Editing an antibody Fv against a Halobacteria nucleotidyltransferase domain protein

The target is a nucleotidyltransferase domain-containing protein from Halobacteria, and the sequence shown may be only one domain of it. The binder is an antibody Fv with a heavy chain (HC) and a light chain (LC). Residues are numbered sequentially along each chain as shown. All structures and outcomes here are computed, not measured, and experiments might show something different.

Target sequence: MRLSETNLRRLRDLCLEHYREEESNIRSIILYGGAAKNFVGDEHEPGDFDLNVFFSDQASISSTHGRPEIIGEYDDLEVEVMRNRVPDGMSVRQYVEAQDSKRWRRIREEPIVCIYPGIKRETWE
Starting design: VH: QVQLVQSGAEVKKPGASVKLSCKASGYRLKHVYIHWVRQAPGQSLEWLGWILQRNGETQYSQKFQDRVTITRDTSARTSYMELSSLRSGDTAVYFCARIQYVSAYPLLGYWGKGTLVTVSS VL: DIQMTQSPDSLAVSLGERATINCKSSQSLLSSDNKKNALAWYQQKPGQPPKVLIYWASRRLSGVPDRFSASGSGTDFTLTISSLQAADVAVYYCHQALNSRWTFGQGTKVEIK

The predicted pose of the binder on its target:
């Protein structure tokens, strides 16, 4: 089934509740992977919900270097988060473009959907 | 919705073993942990252990680790708990529960109705 | 295993009055990963499995009435029912999930005086 904006708002709210102590330090929340592909046109159902959360450098959150954290469940699927601290003076796009891992190269080449602060296709913030 | 269906009541003699089952449904998660918890009549909850359904990894309470074995059948979506060398103090209701992730906290959020095991001589 | 000790073992409280339950752990429940305490509170009514009320020591699960609140850090934790109702008569358990081996407290029975 195709994901709707209502579904994305529910995922956003789940993520914001999880990071509520740091909410003022959240720059953006980005949906990627199968769920992002589903939202923009692919009809294959996602196996989970994958989020990248981008924090300002003032956040007391460390960037994820290993497996994503399971922060909750939505529609009986796991909601997983990768945390990213963005250095002061850098945009989220600049941060993403600077990443050199195989994981980041794949993510940059596939559909993404910003779900916070607003729902917007193919943008990092 | 998530459902945990447990096997029926058992009556055992001291020294025997019991193997209980817990069939879980209504989920699509990749990481399904099933926990086993018991409660003797009028007594406290006691955590026995858990199993990760996809790979069979387990952890046990130190109190019970010599007598409890938790296994699974992934195709049947079923967890099993076997308690050996039964004694009268093992008379209890045995619950299975599935982890519910809320804000990264692994809650025991979904419970079976429990299985009564009576150990009498 | 981490020992979890509740006090009191039982208490009787008049309807509309405040009930306070304490829980102590044998070691800190503060998770180094996220600086949160891996402590939950469960409610169990006769003939039923437990239900979760509180997680991360102080966060109320959705749908749990506002009269339930909790606080604490490290080794000392408190559950408070600000105005006891008949539906709150139950046994309350604290529970730690800090590591791979979990522990319940012995429980506190709450009754109407």
């Amino acid at each position: 089934m195709r994901l709707s904006e209502t579904n994305l708002r529910r995922l956003r709210d789940l993520c914001l509740e999880h990071y509520r102590e740091e909410e003022s330090n959240i720059r953006s929340i980005i949906l990627y992977g199968g769920a992002a592909k589903n939202f923009v046109g692919d009809e294959h159902e996602p196996g989970d919900f994958d989020l990248n959360v981008f924090f300002s450098d003032q956040a007391s959150i460390s960037s994820t270097h290993g497996r994503p954290e399971i922060i909750g469940e939505y529609d009986d699927l796991e909601v997983e988060v990768m945390r990213n601290r963005v250095p002061d003076g850098m945009s989220v796009r600049q941060y993403v473009e600077a990443q050199d891992s195989k994981r980041w190269r794949r993510i940059r080449e596939e559909p993404i959907v910003c779900i916070y602060p607003g729902i917007k296709r193919e943008t990092w913030e | 919705q998530v459902q945990l269906v447990q096997s029926g009541a058992e009556v055992k003699k001291p020294g025997a073993s019991v193997k209980l089952s817990c069939k879980a449904s209504g989920y699509r998660l990749k990481h399904v942990y099933i926990h086993w918890v018991r409660q003797a009549p009028g007594q406290s909850l006691e955590w026995l252990g858990w199993i990760l359904q996809r790979n069979g990894e387990t952890q046990y309470s130190q109190k019970f680790q010599d007598r409890v074995t938790i296994t699974r059948d992934t195709s049947a979506r079923t967890s099993y708990m076997e308690l050996s060398s039964l004694r009268s103090g093992d008379t209890a209701v045995y619950f299975c529960a599935r982890i519910q992730y809320v804000s990264a906290y692994p809650l025991l959020g979904y419970w079976g109705k429990g299985t009564l095991v009576t150990v009498s001589s | 295993d981490i020992q979890m000790t509740q006090s009191p073992d039982s208490l009787a409280v008049s309807l509309g009055e405040r009930a306070t339950i304490n829980c102590k752990s044998s070691q800190s429940l503060l998770s180094s990963d996220n600086k949160k305490n891996a402590l939950a509170w469960y409610q169990q009514k006769p003939g039923q499995p437990p239900k979760v009320l509180i997680y991360w020591a102080s966060r109320r699960l959705s749908g749990v009435p506002d009269r339930f609140s909790a606080s604490g850090s490290g080794t000392d934790f408190t559950l408070t029912i600000s105005s006891l109702q008949a539906a709150d008569v139950a046994v309350y358990y604290c529970h730690q999930a800090l590591n791979s081996r979990w522990t319940f407290g012995q429980g506190t029975k709450v009754e109407i005086k």

In the modelled starting complex, the first and third heavy-chain loops (CDR-H1 and CDR-H3) did most of the work. In CDR-H1, HC Arg28 formed salt bridges with target Glu45 and Asp75, HC Lys30 paired with target Asp48, and HC Leu29 and HC His31 packed around target Glu78. In CDR-H3, HC Arg98 paired with target Glu73, HC Tyr101 packed on target Ile70 and Gly72, and HC Ser103 and HC Ala104 ran beside target His18 and Ile71. From the light chain, LC Arg59 in CDR-L2 reached target Glu21. Each candidate below was built from the best design so far and compared with it.

1. Looking at HC Gln53Met, the predicted binding verdict was neutral, and the best design so far stayed as it was. Position 53 is in CDR-H2. The polar glutamine had no steady contact with the target, and neither did the more hydrophobic methionine. With nothing nearby to touch, the change of character probably had little to act on.

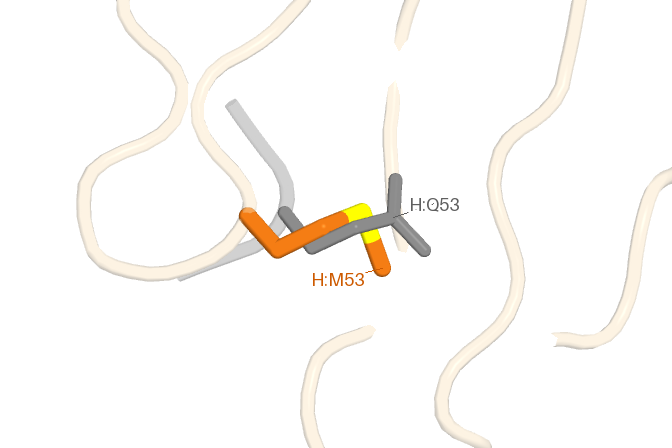
Close-up of HC Gln53Met, with the old side chain in gray and the new one in orange; no target residue is close enough to be drawn. In every panel, a dashed line is a polar contact in that particular model; the text goes by what most predictions agree on, which may be fewer bonds.

2. Log entry for LC Lys36Arg against the best design so far: predicted better. This edit was carried forward. Position 36 is in CDR-L1, where lysine only brushed target His18 and Glu21. Arginine hydrogen-bonded through its side chain to the backbone of His18 and formed a salt bridge with Glu21. Both residues are positively charged, so the gain probably came from arginine's larger, more hydrogen-bond-rich end group.

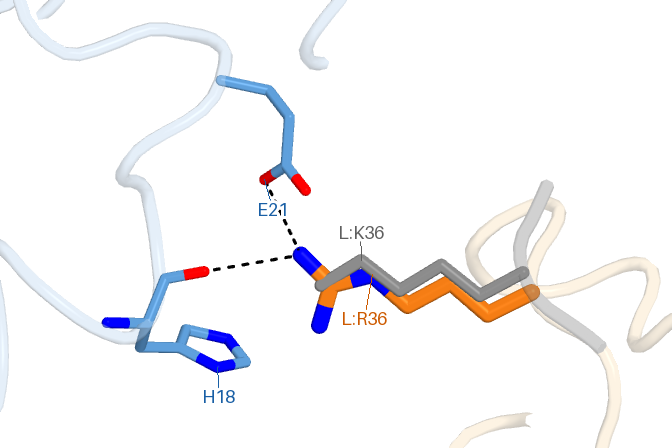
Close-up of LC Lys36Arg beside target residues His18 and Glu21.

3. The HC Tyr27His + HC Ser103Ile variant was predicted to engage the target far less strongly than the best design so far, so neither edit was kept. HC Tyr27, in CDR-H1, had made only light contact with target Asp76. HC Ser103, in CDR-H3, had hydrogen-bonded to target His18 through both its backbone and its side chain, and backbone to backbone with Ile71. The model could not place this variant reliably, so its new contacts are unknown. Isoleucine cannot replace serine's side-chain hydrogen bond, but the two edits were not separated here.

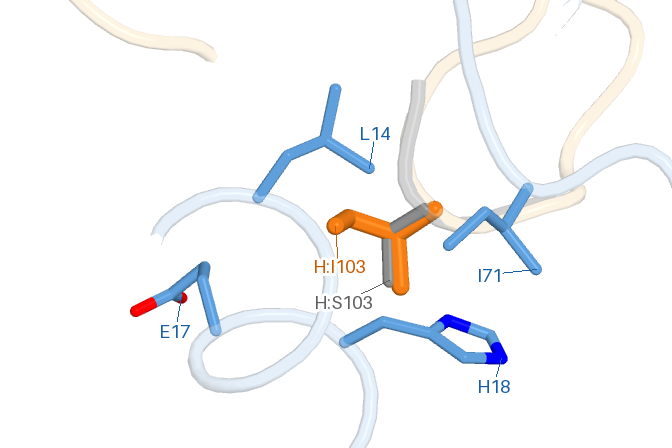
Close-up of HC Ser103Ile near target residues Leu14, Glu17, His18 and Ile71.

4. For the HC Leu29Val + HC Lys30Gly variant, predicted affinity relative to the best design so far fell by a large margin, and the candidate was dropped. Both positions are in CDR-H1. Leucine had packed on target Glu73, Leu77 and Glu78, while lysine paired with Asp48 and hydrogen-bonded to Glu78 through its backbone. Valine is smaller, and glycine has no charge to offer Asp48. Either loss could have hurt, and with no trustworthy pose the blame cannot be divided.

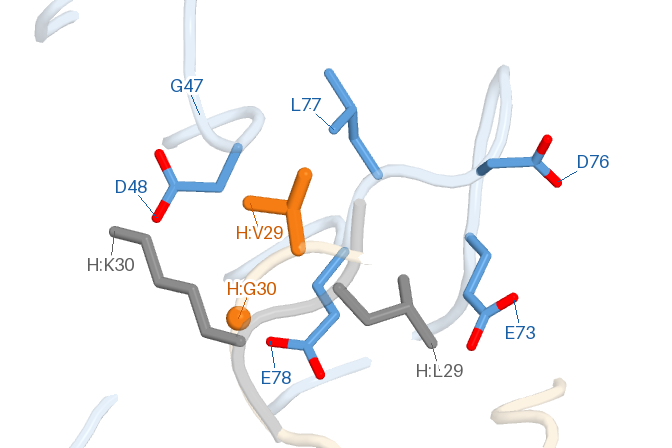
Close-up of HC Leu29Val and HC Lys30Gly near target residues Gly47, Asp48, Glu73, Asp76, Leu77 and Glu78.

5. Looking at HC Ser103Lys + LC Asn34Pro, the predicted verdict was strongly unfavorable, and the best design so far was unchanged. The first edit replaced the small serine beside target His18 and Ile71 with a long, charged side chain. The second was in CDR-L1, where asparagine had no steady target contact. Lysine's bulk may have been hard to fit at position 103, but proline may have contributed too, and the model gave no dependable pose to settle it.

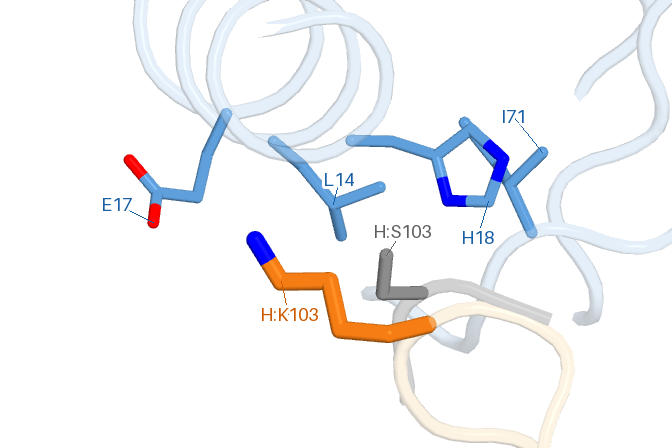
Close-up of HC Ser103Lys near target residues Leu14, Glu17, His18 and Ile71.

6. Log entry for LC Leu30Tyr against the best design so far: predicted equivalent. It was not carried forward. This CDR-L1 position had no steady contact with the target as leucine, and gained none as the larger, aromatic tyrosine. Nearby, LC Lys35 picked up a side-chain hydrogen bond to the backbone of target Ser60, but this did not shift the ranking.

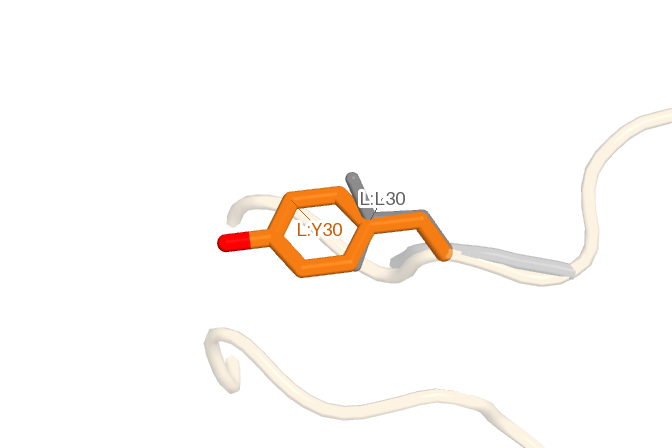
Close-up of LC Leu30Tyr; no target residue is close enough to be drawn.

7. The HC Arg28Ser + LC Arg59Val variant was predicted to engage the target far less strongly than the best design so far, and it was set aside. HC Arg28 had paired with target Glu45 and Asp75, hydrogen-bonded to the backbones of Asp75 and Asp76, and packed on Leu77. LC Arg59 had paired with target Glu21, despite sitting near the like-charged Arg20. The pair of edits removed two positive charges facing acidic residues, a likely reason for the drop, though the share owed to each is unknown. No reliable pose was available.

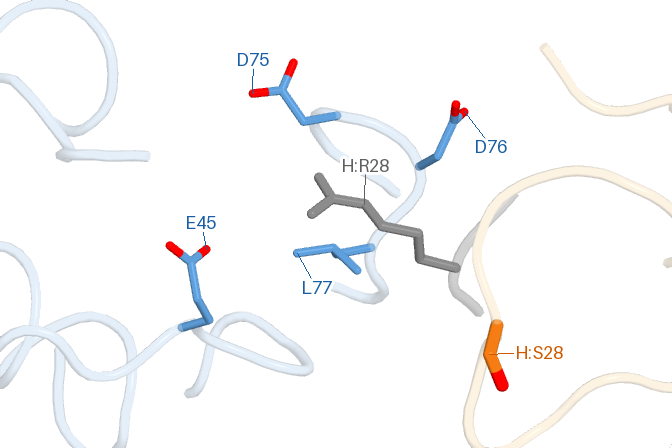
Close-up of HC Arg28Ser near target residues Glu45, Asp75, Asp76 and Leu77.

8. For the LC Ser31Asn variant, predicted affinity relative to the best design so far stayed about level, so the design was left alone. This is another CDR-L1 position without a steady target contact, before or after the edit. Swapping one small polar residue for a slightly larger one probably made little difference because neither met the target.

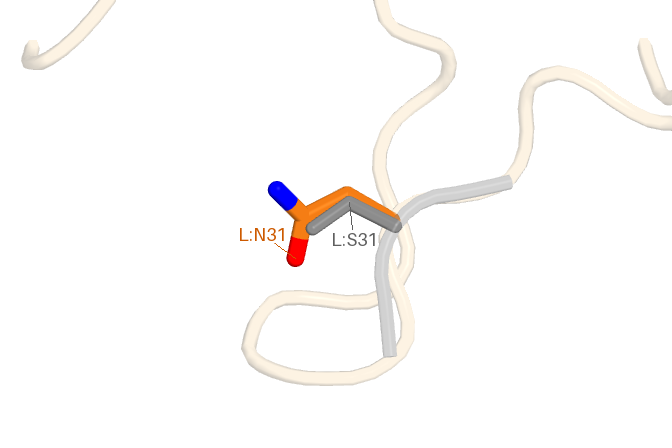
Close-up of LC Ser31Asn; no target residue is close enough to be drawn.

9. Looking at LC Arg36Asp, the predicted verdict was strongly unfavorable, and arginine stayed. It had been hydrogen-bonding to the backbone of target His18 and pairing with Glu21. Aspartate reverses the charge, so it would be expected to repel Glu21 rather than attract it. The model found no pose it could trust for this variant.

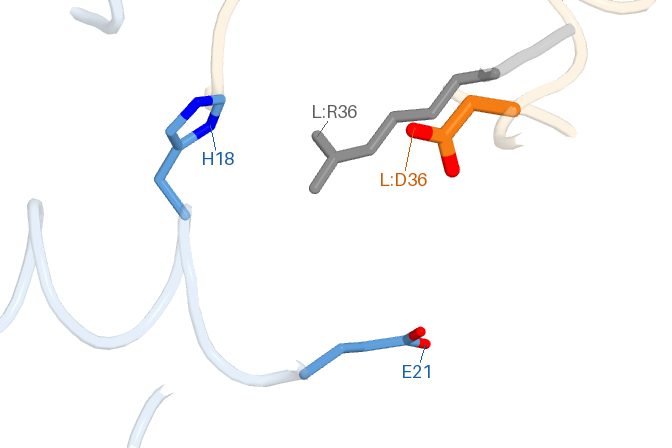
Close-up of LC Arg36Asp beside target residues His18 and Glu21.

10. Log entry for HC Ser103Leu against the best design so far: predicted far worse. Serine was retained. This edit was made alone, so the drop belongs to position 103. Leucine is larger than serine and cannot make its side-chain hydrogen bond to target His18, which probably counted against it. The resulting pose was too uncertain to show which contacts survived.

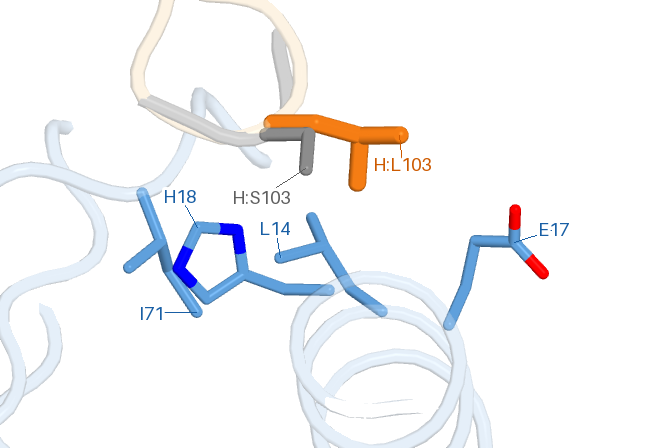
Close-up of HC Ser103Leu near target residues Leu14, Glu17, His18 and Ile71.

11. The LC Arg59Lys variant was predicted to engage the target far less strongly than the best design so far, and the edit was rejected. Arginine at this CDR-L2 position paired with target Glu21 while lying close to Arg20. Lysine keeps the positive charge, so charge alone does not seem to be enough here; arginine's larger end group may matter. Without a confident pose, the contacts cannot confirm this.

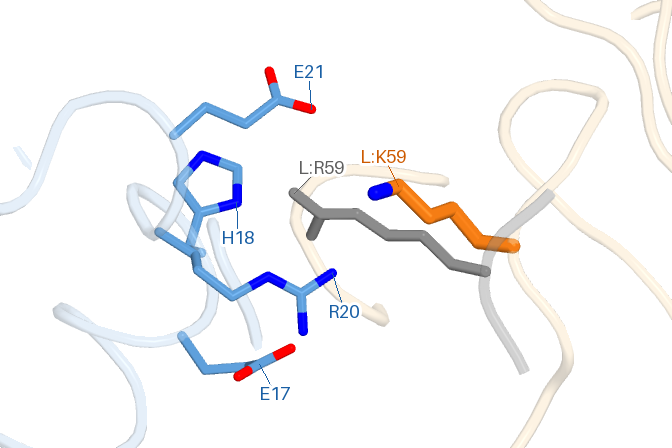
Close-up of LC Arg59Lys near target residues Glu17, His18, Arg20 and Glu21.

12. For the HC Ala104Val variant, predicted affinity relative to the best design so far fell sharply, and alanine was kept. In CDR-H3, this alanine packed on target Glu69 and shared a backbone-to-backbone hydrogen bond with Ile71. Valine is only modestly larger, which suggests there was little room to spare, although the model could not settle on a pose.

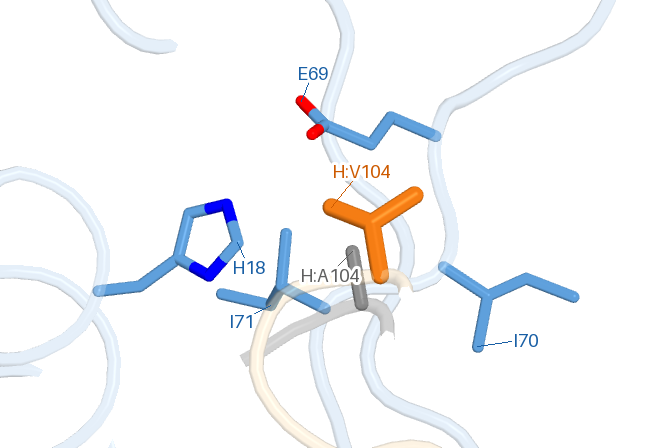
Close-up of HC Ala104Val near target residues His18, Glu69, Ile70 and Ile71.

13. Looking at HC Ser103Asn, the predicted verdict was unfavorable, and the best design so far stood. Asparagine kept the backbone hydrogen bonds to target His18 and Ile71 and packed on His18, but the side-chain hydrogen bond to His18 was gone. Elsewhere, HC Tyr101 lost its packing on target Glu73. Asparagine is polar like serine but bulkier, so size may again have been the problem.

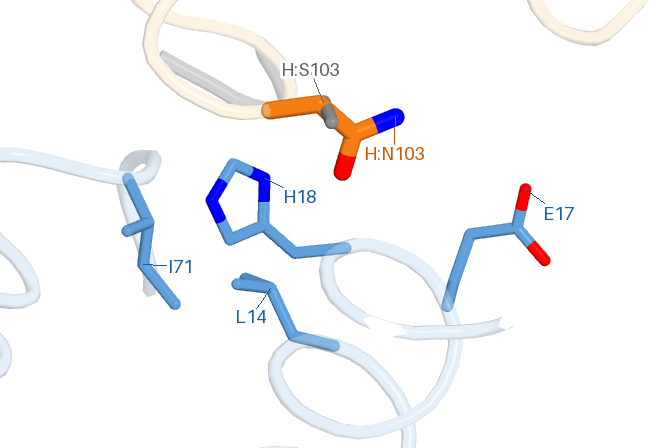
Close-up of HC Ser103Asn near target residues Leu14, Glu17, His18 and Ile71.

14. Log entry for HC Ala104Leu against the best design so far: predicted far worse. The edit was not adopted. Leucine is a much bulkier replacement for the alanine resting against target Glu69 and bonded to Ile71 through its backbone. Crowding is the likely reason, but no well-defined pose was available to show it.

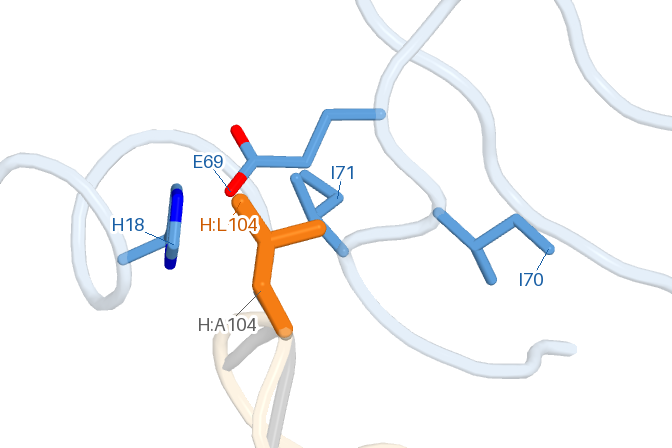
Close-up of HC Ala104Leu, with the variant laid onto the earlier design's pose, near target residues His18, Glu69, Ile70 and Ile71.

15. The LC Asn34Arg variant was predicted to engage the target about as strongly as the best design so far, which therefore did not change. Arginine gained a salt bridge with target Glu69, but it also came close to the like-charged Arg83, and HC Tyr101 lost its packing on target Glu73. The new attraction was perhaps offset by these costs.

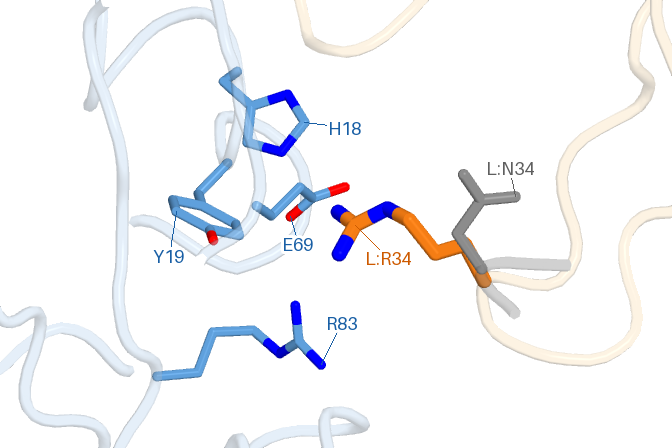
Close-up of LC Asn34Arg near target residues His18, Tyr19, Glu69 and Arg83.

16. For the HC Gly26Pro + LC Asn34Gln variant, predicted affinity relative to the best design so far rose, and both edits were carried forward. LC Gln34 hydrogen-bonded to target Glu69, which asparagine had not done; its longer side chain may have helped. HC Pro26, in CDR-H1, touched target Asp76 only lightly, as glycine had. Nearby, HC Leu29 gained packing on Asp76 and LC Arg36 gained a hydrogen bond to His18, while HC Arg28 lost its salt bridge with Glu45. The edits were not tested apart, so neither can claim the gain.

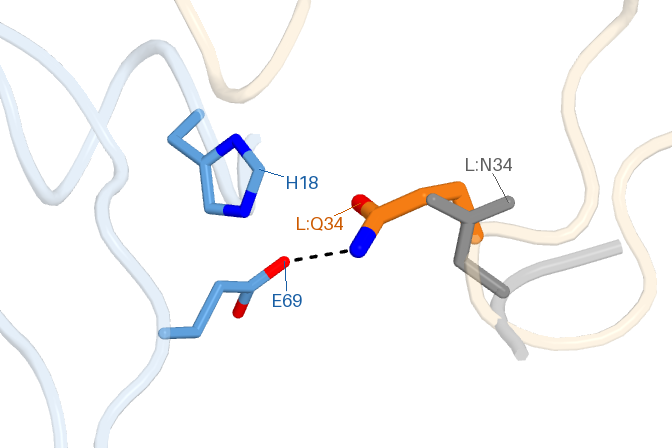
Close-up of LC Asn34Gln near target residues His18 and Glu69.

17. Looking at HC Pro106Lys, the predicted verdict was strongly favorable, and the edit was carried forward. Position 106 is in CDR-H3, and neither proline nor lysine made a steady contact with the target. The only recorded gain was HC Arg28 packing on target Asp76, which hardly explains so large a change. Lysine's positive charge may suit the acidic surface from a distance, but that is a tentative reading.

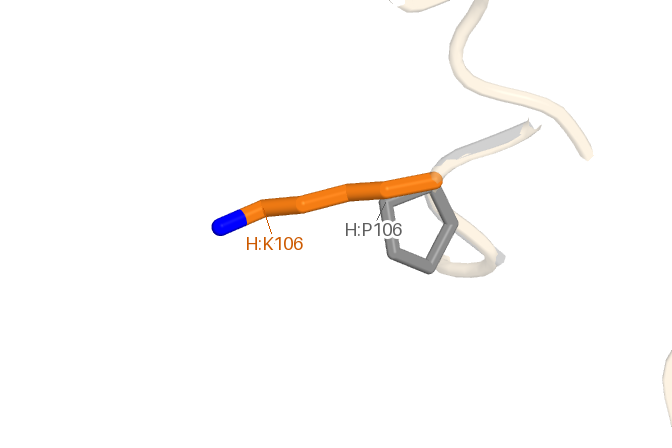
Close-up of HC Pro106Lys; no target residue is close enough to be drawn.

The best design overall was this last one, carrying LC Lys36Arg, HC Gly26Pro, LC Asn34Gln and HC Pro106Lys. It was predicted to bind far better than the starting design.

Final design: VH: QVQLVQSGAEVKKPGASVKLSCKASPYRLKHVYIHWVRQAPGQSLEWLGWILQRNGETQYSQKFQDRVTITRDTSARTSYMELSSLRSGDTAVYFCARIQYVSAYKLLGYWGKGTLVTVSS VL: DIQMTQSPDSLAVSLGERATINCKSSQSLLSSDQKRNALAWYQQKPGQPPKVLIYWASRRLSGVPDRFSASGSGTDFTLTISSLQAADVAVYYCHQALNSRWTFGQGTKVEIK

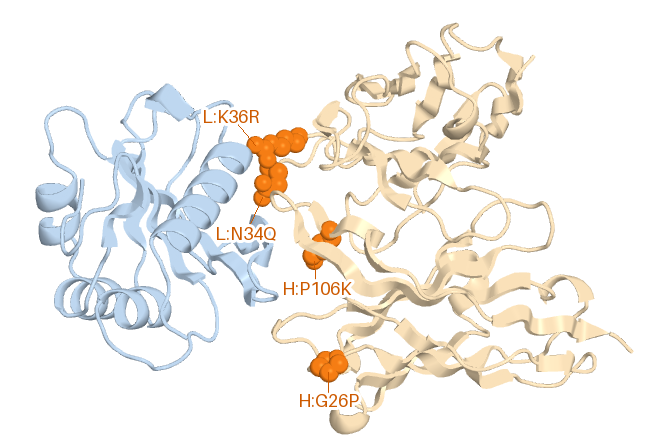
The whole final complex, with the target in pale blue, the binder in pale orange, and the side chains that differ from the start as orange spheres.

Against this target, the predictions favor positively charged side chains facing its acidic patches. At LC 36 and LC 59 they favor arginine in particular: lysine ranked lower at both, and aspartate at LC 36 was far worse. HC Arg28 and HC Lys30 also face acidic residues and seem worth keeping, along with the packing of HC Leu29, although those positions were only edited in pairs.

Where CDR-H3 runs beside His18, Glu69 and Ile71, the predictions favor small residues: serine at HC 103 and alanine at HC 104. Every larger replacement tried there ranked lower, whether alone or in a pair. HC His31, HC Arg98 and HC Tyr101 also carry contacts, but they were never edited, so their importance is untested.

At LC 34, a side chain that can reach Glu69 looks useful. Glutamine appeared in a better design, though alongside HC Gly26Pro, while arginine alone made no difference. HC 53, LC 30 and LC 31 tolerated the single edits tried. Lysine at HC 106 is favored, for reasons the contacts leave open. The things to avoid are bulk at HC 103 and 104, and lost or reversed positive charge opposite the target's acidic residues.